This site on a MoaD/ThiS family protein from Tissierellia posed a problem of mixed chemistry: arginines, acidic side chains and exposed hydrophobic groups shared one surface, and an antibody Fv had to accommodate them all. The structures and outcomes described here were predicted by models and have not been checked by experiment.

Target sequence: MIKTKVRFASYLQEITGAWEEAWQISDGSNIYELIDKLIACYGKKLEDAIYGEDGEQRPGLRILLNGRDIRFLDDEKLVLSNGDIVLILPVLAGG

Starting Fv: VH: EVKLEESGGGLVQPGGSMKLSCAASGFTLSDFVMDWVRQSPEKGLEWVAEISTENENYAIHYAESVKGRFTVSRDDSKSSVYLQMNSLRAEDTGIYYCSGDPGDYWGQGTLVTVSA VL: QVVLTQSPGIMSASPGEKVTITCSASSSVKDMYWFQQKPGTSPKLWIYSTSILVSGVPARFRGSGSGTSYSLTISRMEAEDAATYYCQQRSNIPFTFGGGTKLEIK

Predicted starting complex, target first:
């Protein structure tokens, strides 16, 4: 089992009721398996916040693994490690 | 309002040193990998350096053109990233931006001019 | 390091024309990033992961390509699209940029 932290920003905190949570998952799990567990926990509201009707991550949403957007990471780098921090947030507007 | 603000640029002679600062506000800087990117008329945009987060032990990478002369650092308690530039050369002249990985956030930049 | 060669360096297009900007990599990369920059402003991420538009980017923009050959296409040129466009690869350190394509409106 590995331990990760998941952080929720903006309207996602309203869905989860928390800005940060600890999660345990099996060794070798990737970030999408973690997201599946989050959706199983928080239900349709979280699923709809993350995914569009086509099942793809919404363009207005970012998921960061240790400060890097997961859409820019190779598949092998999506495998989670103990102590990883996952942040789910809307795309931020530059000032 | 998300904001990155670079400062510390100016005129410097070849061989000189300069330290740039990037102050972040409106977001939690410690969550993000941060980059320095520079721009000149001759070379366009050039990635300079990156510094990772605390849980990656602040891993650092440099462009070959600056390795050994520039040092990137961060102070998350001050919401700031720094670029120490030593042994400056004419080809280091340009506008220096700090940016959040992968380039969603940019400051306005600070001008560095290396001229005799 | 991976060298990115953009073509053309400068071009003009009339309103409504199709625009294609290319980015060739000296070795294979996994995807391509595109930035738009207007005079006096900072670059903005425009397209990431080769083909995905940043939120707010008009649907007339398209990114495509694989391996060593990538492109940015505007289906119908608009005056507001006049800018310099840069490609960037983030597959290999150092994360290199192309030399830029200055797109002007006729």
């Amino acid at each position: 089992m590995i331990k990760t932290k998941v952080r929720f920003a903006s309207y996602l905190q309203e869905i989860t009721g928390a800005w940060e949570e600890a999660w345990q998952i099996s060794d070798g799990s990737n970030i999408y398996e973690l997201i599946d567990k989050l959706i199983a926990c928080y239900g349709k509201k979280l699923e709809d916040a993350i995914y569009g009707e086509d099942g793809e991550q919404r363009p207005g949403l970012r998921i960061l693994l240790n400060g890097r957007d997961i859409r820019f990471l190779d598949d092998e780098k999506l495998v989670l490690s103990n102590g990883d921090i996952v942040l789910i947030l809307p795309v931020l507007a530059g000032g | 309002e998300v904001k990155l603000e670079e400062s510390g640029g100016g005129l410097v002679q070849p061989g000189g040193s300069m330290k740039l600062s990037c102050a972040a506000s409106g977001f939690t800087l410690s969550d993000f990998v941060m980059d320095w990117v520079r721009q000149s008329p001759e070379k366009g945009l050039e990635w300079v350096a990156e510094i990772s987060t605390e849980n990656e032990n602040y891993a650092i990478h440099y462009a070959e053109s600056v390795k050994g002369r520039f040092t990137v650092s961060r102070d998350d308690s001050k919401s700031s990233v720094y670029l120490q530039m030593n042994s400056l050369r004419a080809e280091d002249t340009g506008i220096y931006y700090c940016s959040g990985d992968p380039g969603d956030y940019w400051g306005q930049g600070t001008l560095v001019t290396v001229s005799a | 390091q991976v060298v990115l060669t953009q073509s053309p360096g400068i071009m003009s297009a009339s309103p409504g024309e199709k625009v294609t900007i290319t980015c060739s990599a000296s070795s294979s990369v996994k995807d391509m990033y595109w930035f738009q920059q207007k005079p006096g402003t900072s670059p903005k991420l425009w397209i990431y992961s080769t083909s995905i538009l940043v939120s707010g980017v008009p649907a007339r923009f398209r990114g495509s390509g694989s391996g060593t050959s990538y492109s940015l296409t505007i289906s119908r040129m608009e005056a507001e699209d006049a800018a310099t466009y840069y490609c960037q690869q983030r597959s290999n350190i150092p994360f290199t940029f192309g030399g830029g394509t200055k797109l002007e409106i006729k």

HC and LC mark the antibody's heavy and light chains, each numbered sequentially, and residues without either label belong to the target. Every mutant was built on and compared with the reference, the best design up to that point.

## Mutant 1

HC F27→I + HC E50→D + HC D104→T + LC Y33→W scored below the starting design. HC E50 had formed a salt bridge with R68, and HC D104 with R62, while LC Y33 lay against F72 and HC F27 grazed L92. The mutant could not be placed reliably on the target. Shortening one acid and removing another may have hurt, but no change was isolated.

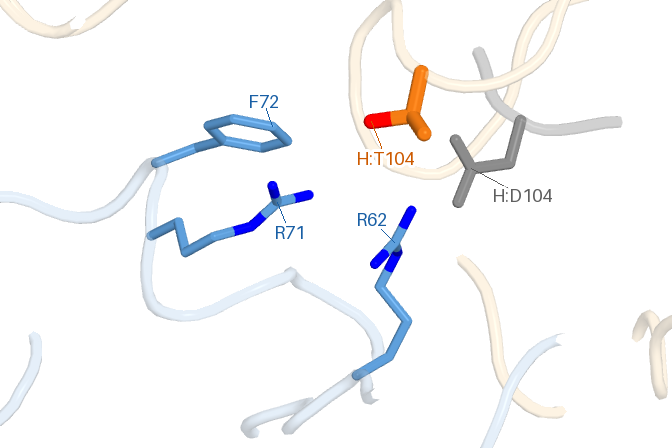
HC D104→T near target R62, R71 and F72, with the old side chain gray, the new one orange and target residues blue. Each close-up shows one of several predicted models, with close polar atoms joined by dashes; the text follows the consensus of the predictions, so the two can differ.

## Mutant 2

With HC F32→I + HC V33→L + HC Y105→E + LC Y33→S, predicted binding was weaker. In the reference, HC F32 covered L64, HC V33 rested on G67 and R68 with a backbone hydrogen bond to G67, HC Y105 hydrogen-bonded to R62, and LC Y33 met F72. No dependable pose emerged, perhaps because so much aromatic surface went at once.

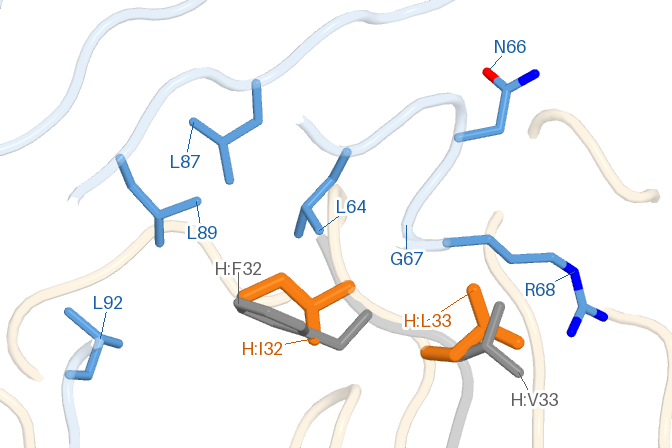
HC V33→L and HC F32→I beside target L64, G67, R68 and L89.

## Mutant 3

HC D104→G alone was inferior by the score. Glycine removed the CDR-H3 side chain that packed against R62 and paired with its charge, and the binding mode became uncertain. The starting interface apparently relied on that salt bridge.

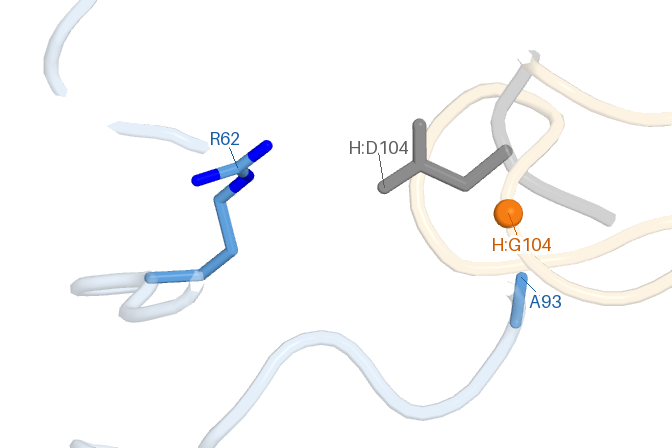
HC D104→G with target R62 and A93.

## Mutant 4

Predicted affinity also decreased with HC D104→L. Leucine offered bulk but no charge for R62, and again the complex was poorly defined. This suggested that the carboxylate mattered more than simply filling the space.

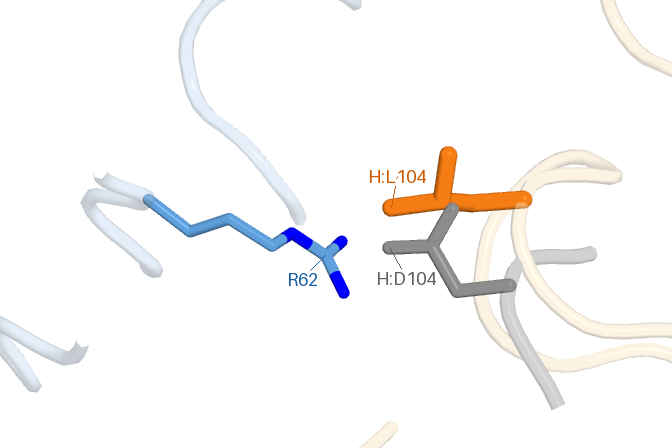
HC D104→L next to target R62.

## Mutant 5

HC D31→E + HC F32→Y + HC Y105→I + LC S49→N was predicted to diminish binding. HC D31 had paired with R7 and touched L87, HC F32 had covered L64, and HC Y105 and LC S49 had hydrogen-bonded to R62 and the R71 backbone, respectively. Although mostly conservative, the set left no trustworthy pose from which to identify a cause. The starting design remained the reference.

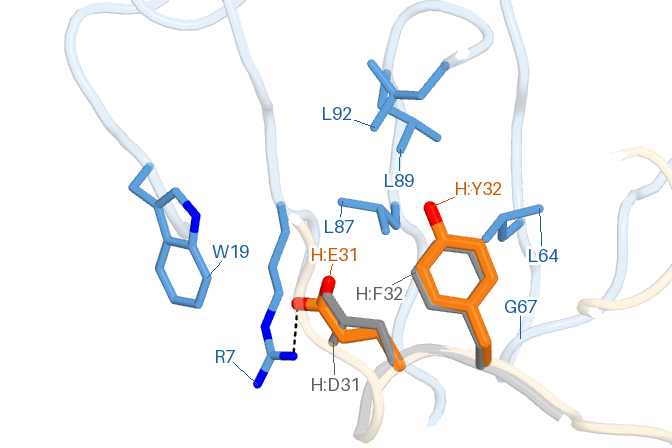
HC D31→E and HC F32→Y among target R7, L64, L87 and L89.

## Mutant 6

HC D101→L + HC D104→G + LC V54→E + LC I93→N was superior by the score and became the reference. In CDR-H3, HC L101 traded a salt bridge with R68 for packing on R62 and L64, and HC G104 made no lasting contact. LC E54 in CDR-L2 reached R62 and R71, where valine had been idle. LC position 93 stayed out of contact.

Elsewhere, HC E56 picked up R68, and LC R90 left that arginine's like charge to lie on F72. The hydrogen bond from HC Y105 to R62 and the contact of LC Y48 with F72 disappeared. The newly paired glutamates plausibly covered for the missing aspartates, which would explain why HC G104 was now tolerated.

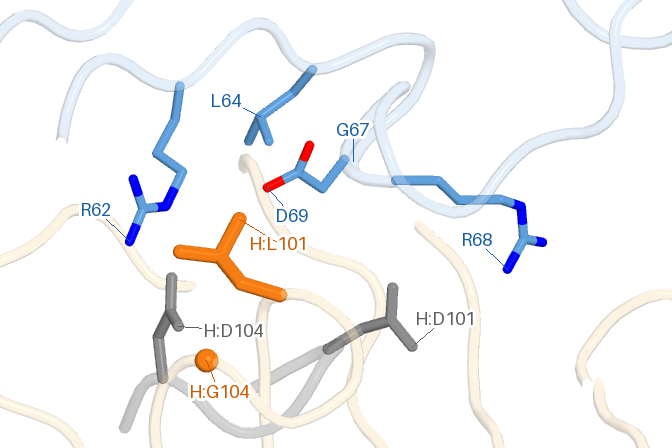
HC D101→L and HC D104→G near target R62, L64, R68 and D69.

## Mutant 7

Predicted affinity increased with HC T53→V, which was kept. Both residues only brushed N66 and G67 from CDR-H2. The swap replaced a hydroxyl with a methyl group, but the contacts did not explain the gain.

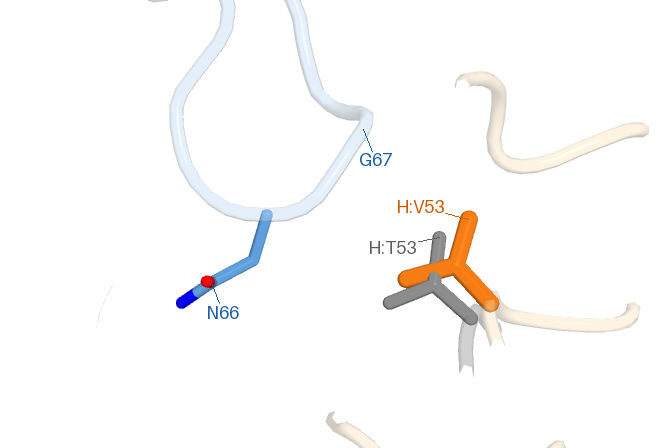
HC T53→V beside target N66 and G67.

## Mutant 8

HC L101→V + LC Y33→L + LC Y48→E + LC R90→P scored far below the reference. HC L101 had packed on R62, L64 and D69. LC Y33 had hydrogen-bonded to the R71 backbone and shared F72 with LC R90, while framework residue LC Y48 leaned on R71. The mutant had no credible placement, probably reflecting a combined loss of packing, though proline could also have distorted CDR-L3.

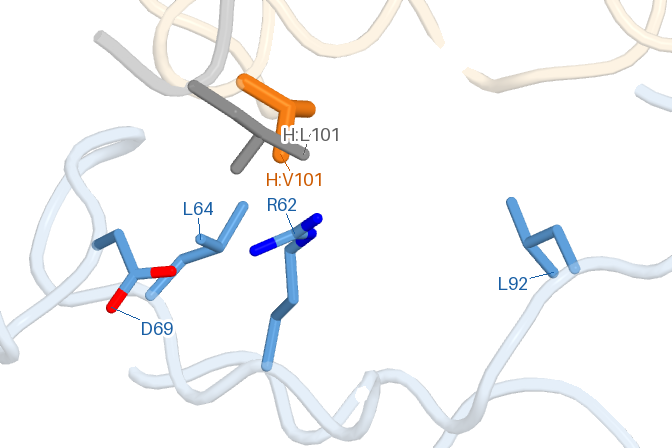
HC L101→V with target R62, L64 and D69.

## Mutant 9

LC M32→I left predicted binding essentially unchanged and was not adopted. Neither side chain at this CDR-L1 position engaged the target consistently.

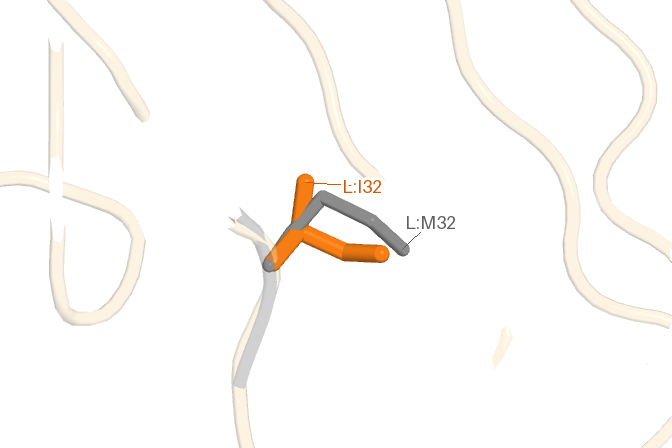
LC M32→I, with no target residue near enough to be drawn.

## Mutant 10

LC D31→K was predicted to boost binding and was carried forward. The CDR-L1 aspartate had sat near the like-charged D74. Lysine instead packed on D74, formed a salt bridge with D75 and hydrogen-bonded to the L73 backbone. Turning repulsion into attraction evidently outweighed the loss of salt bridges between HC D31 and R7 and between LC E54 and R62.

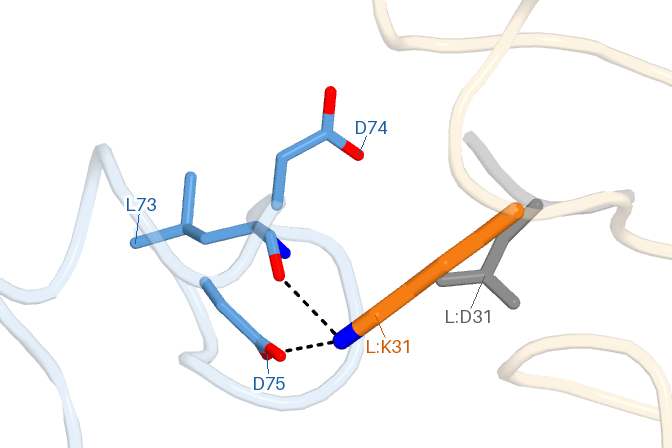
LC D31→K facing target L73, D74 and D75.

## Mutant 11

Predicted binding was much weaker with HC E56→G. The CDR-H2 glutamate had lain against N66 and paired with R68, and glycine did neither. HC N55 also lost its hydrogen bond to the G83 backbone, and a new contact between HC Y105 and V91 did not compensate. The glutamate may have both balanced charge and steadied its loop.

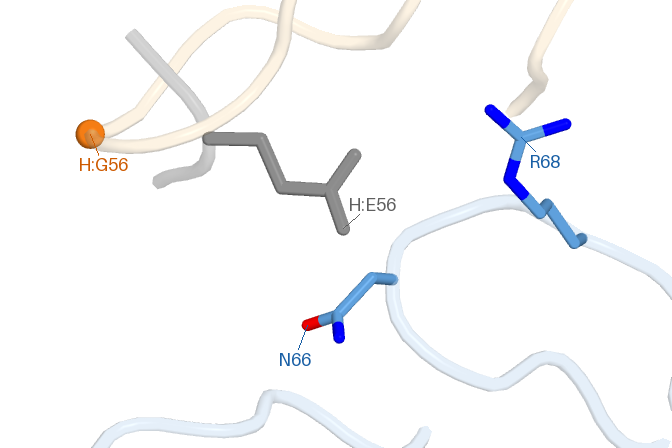
HC E56→G near target N66 and R68.

## Mutant 12

HC G26→W + HC E50→R + HC N55→S + LC R90→I was markedly inferior by the score. HC R50 put a positive charge beside R68 where a salt bridge had been, the likeliest cause, although it was not tried alone. HC S55 kept N66 and I85 but lost the G83 hydrogen bond. LC I90 still packed on F72, and HC W26 merely skimmed A93. New contacts from HC E1 to the A93 backbone and from LC K30 to E76 were not enough.

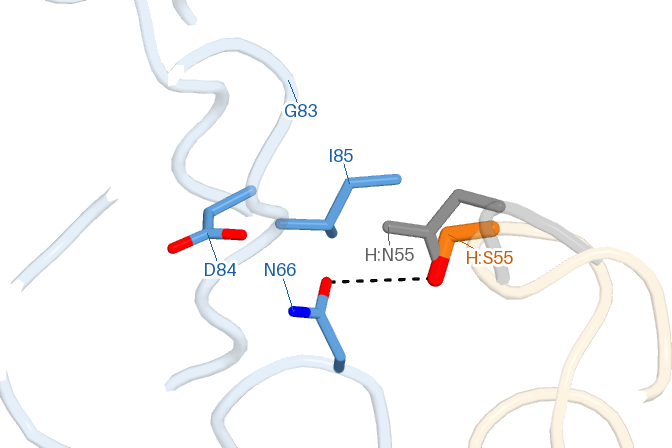
HC N55→S beside target N66, G83 and I85.

## Mutant 13

HC G104→D + LC S51→N + LC I52→L + LC P94→Q scored above the reference and replaced it. Unlike glycine, the restored aspartate formed salt bridges with R62 and R71 and packed on V91, despite lying near the acidic D69. LC E54 regained R62 and LC K30 met E76, while LC S91 lost a hydrogen bond to D74. The altered LC positions made no stable contact before or after, so HC D104 was the probable, though unproven, contributor.

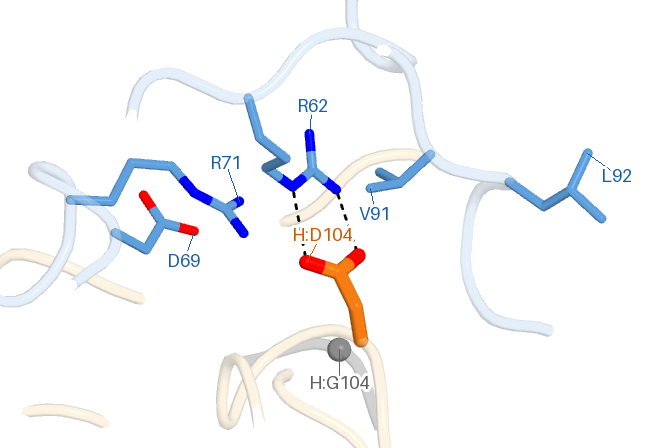
HC G104→D among target R62, D69, R71 and V91.

## Mutant 14

With HC G103→S, predicted affinity decreased. Glycine had scarcely reached R71 and F72, whereas serine packed on F72. However, HC P102 lost F72 and HC L101 lost L64, even as HC D104 moved clear of D69. The added side chain seemed to disturb CDR-H3, costing more packing than it supplied.

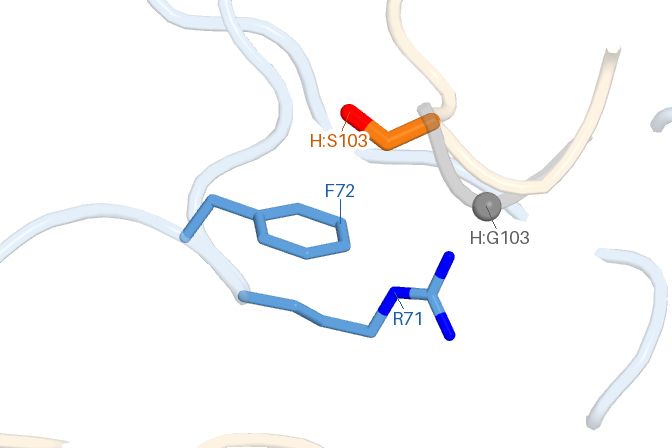
HC G103→S next to target R71 and F72.

## Mutant 15

LC E54→D scored about level with the reference and was not kept. The shorter acid held its salt bridge with R71 but no longer reached R62. That apparently cost little, perhaps because HC D104 also served R62.

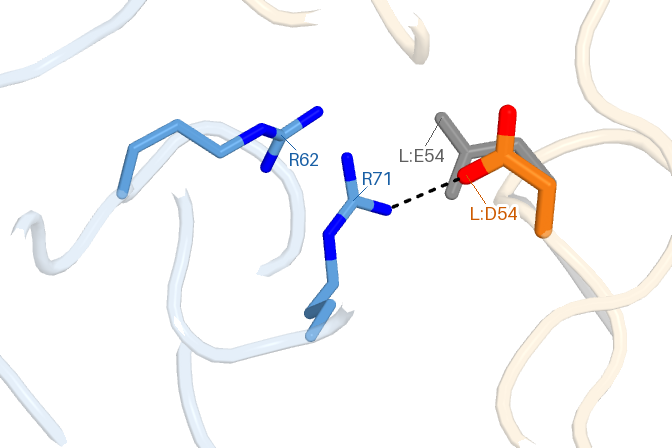
LC E54→D with target R62 and R71.

## Mutant 16

LC E54→L was predicted to diminish binding. Leucine gave up the salt bridges to R62 and R71 and only grazed the latter, and LC S49 lost its hydrogen bond to the R71 backbone. Alongside the aspartate result, this suggested that charge mattered more than length here.

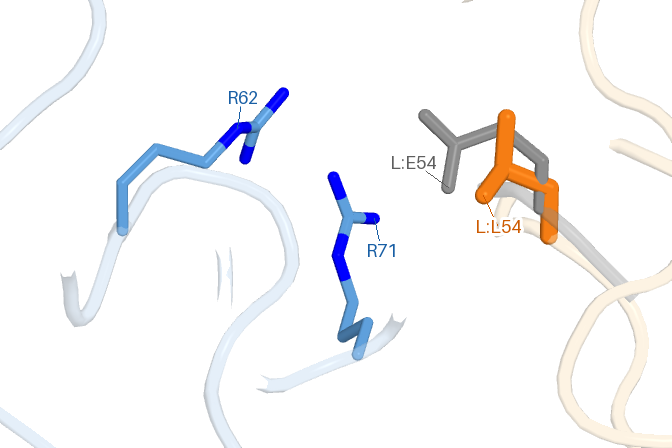
LC E54→L near target R62 and R71.

## What the target favored

Mutant 13 was the best design overall, with a confidently modelled interface and much stronger predicted binding than the start. Its net changes were HC T53→V + HC D101→L + LC D31→K + LC S51→N + LC I52→L + LC V54→E + LC I93→N + LC P94→Q.

Final Fv: VH: EVKLEESGGGLVQPGGSMKLSCAASGFTLSDFVMDWVRQSPEKGLEWVAEISVENENYAIHYAESVKGRFTVSRDDSKSSVYLQMNSLRAEDTGIYYCSGLPGDYWGQGTLVTVSA VL: QVVLTQSPGIMSASPGEKVTITCSASSSVKKMYWFQQKPGTSPKLWIYSTNLLESGVPARFRGSGSGTSYSLTISRMEAEDAATYYCQQRSNNQFTFGGGTKLEIK

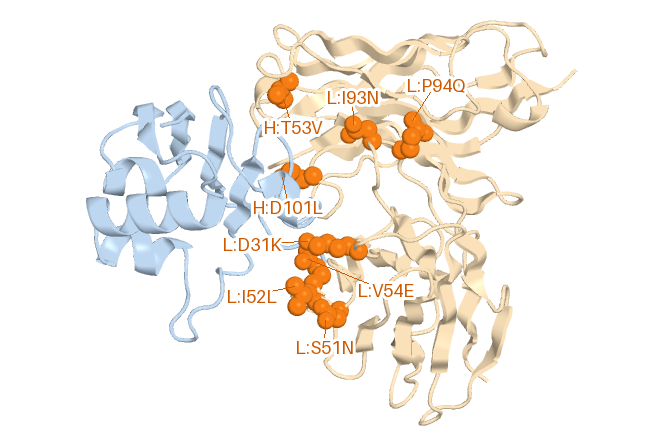
The whole final complex, with the target pale blue, the binder pale orange and side chains that differ from the start as orange spheres.

The predictions favored acids facing the target's arginines: HC D104 and either acid at LC 54 for the R62/R71 pair, and HC E50 and HC E56 for R68. HC D31 also paired with R7 in the final model. The acidic D74–E76 stretch called for positive charge, supplied by LC K31 and LC K30.

The favored designs also covered L64 with HC F32 and HC L101, and F72 with HC P102, LC Y33 and LC R90, though these side chains were never varied singly. Valine was preferred to threonine at HC 53, and glycine to serine at HC 103. The predictions argued against like charges beside R68 or D74, removing an arginine's acidic partner without a replacement, and adding a contact at the expense of neighboring packing.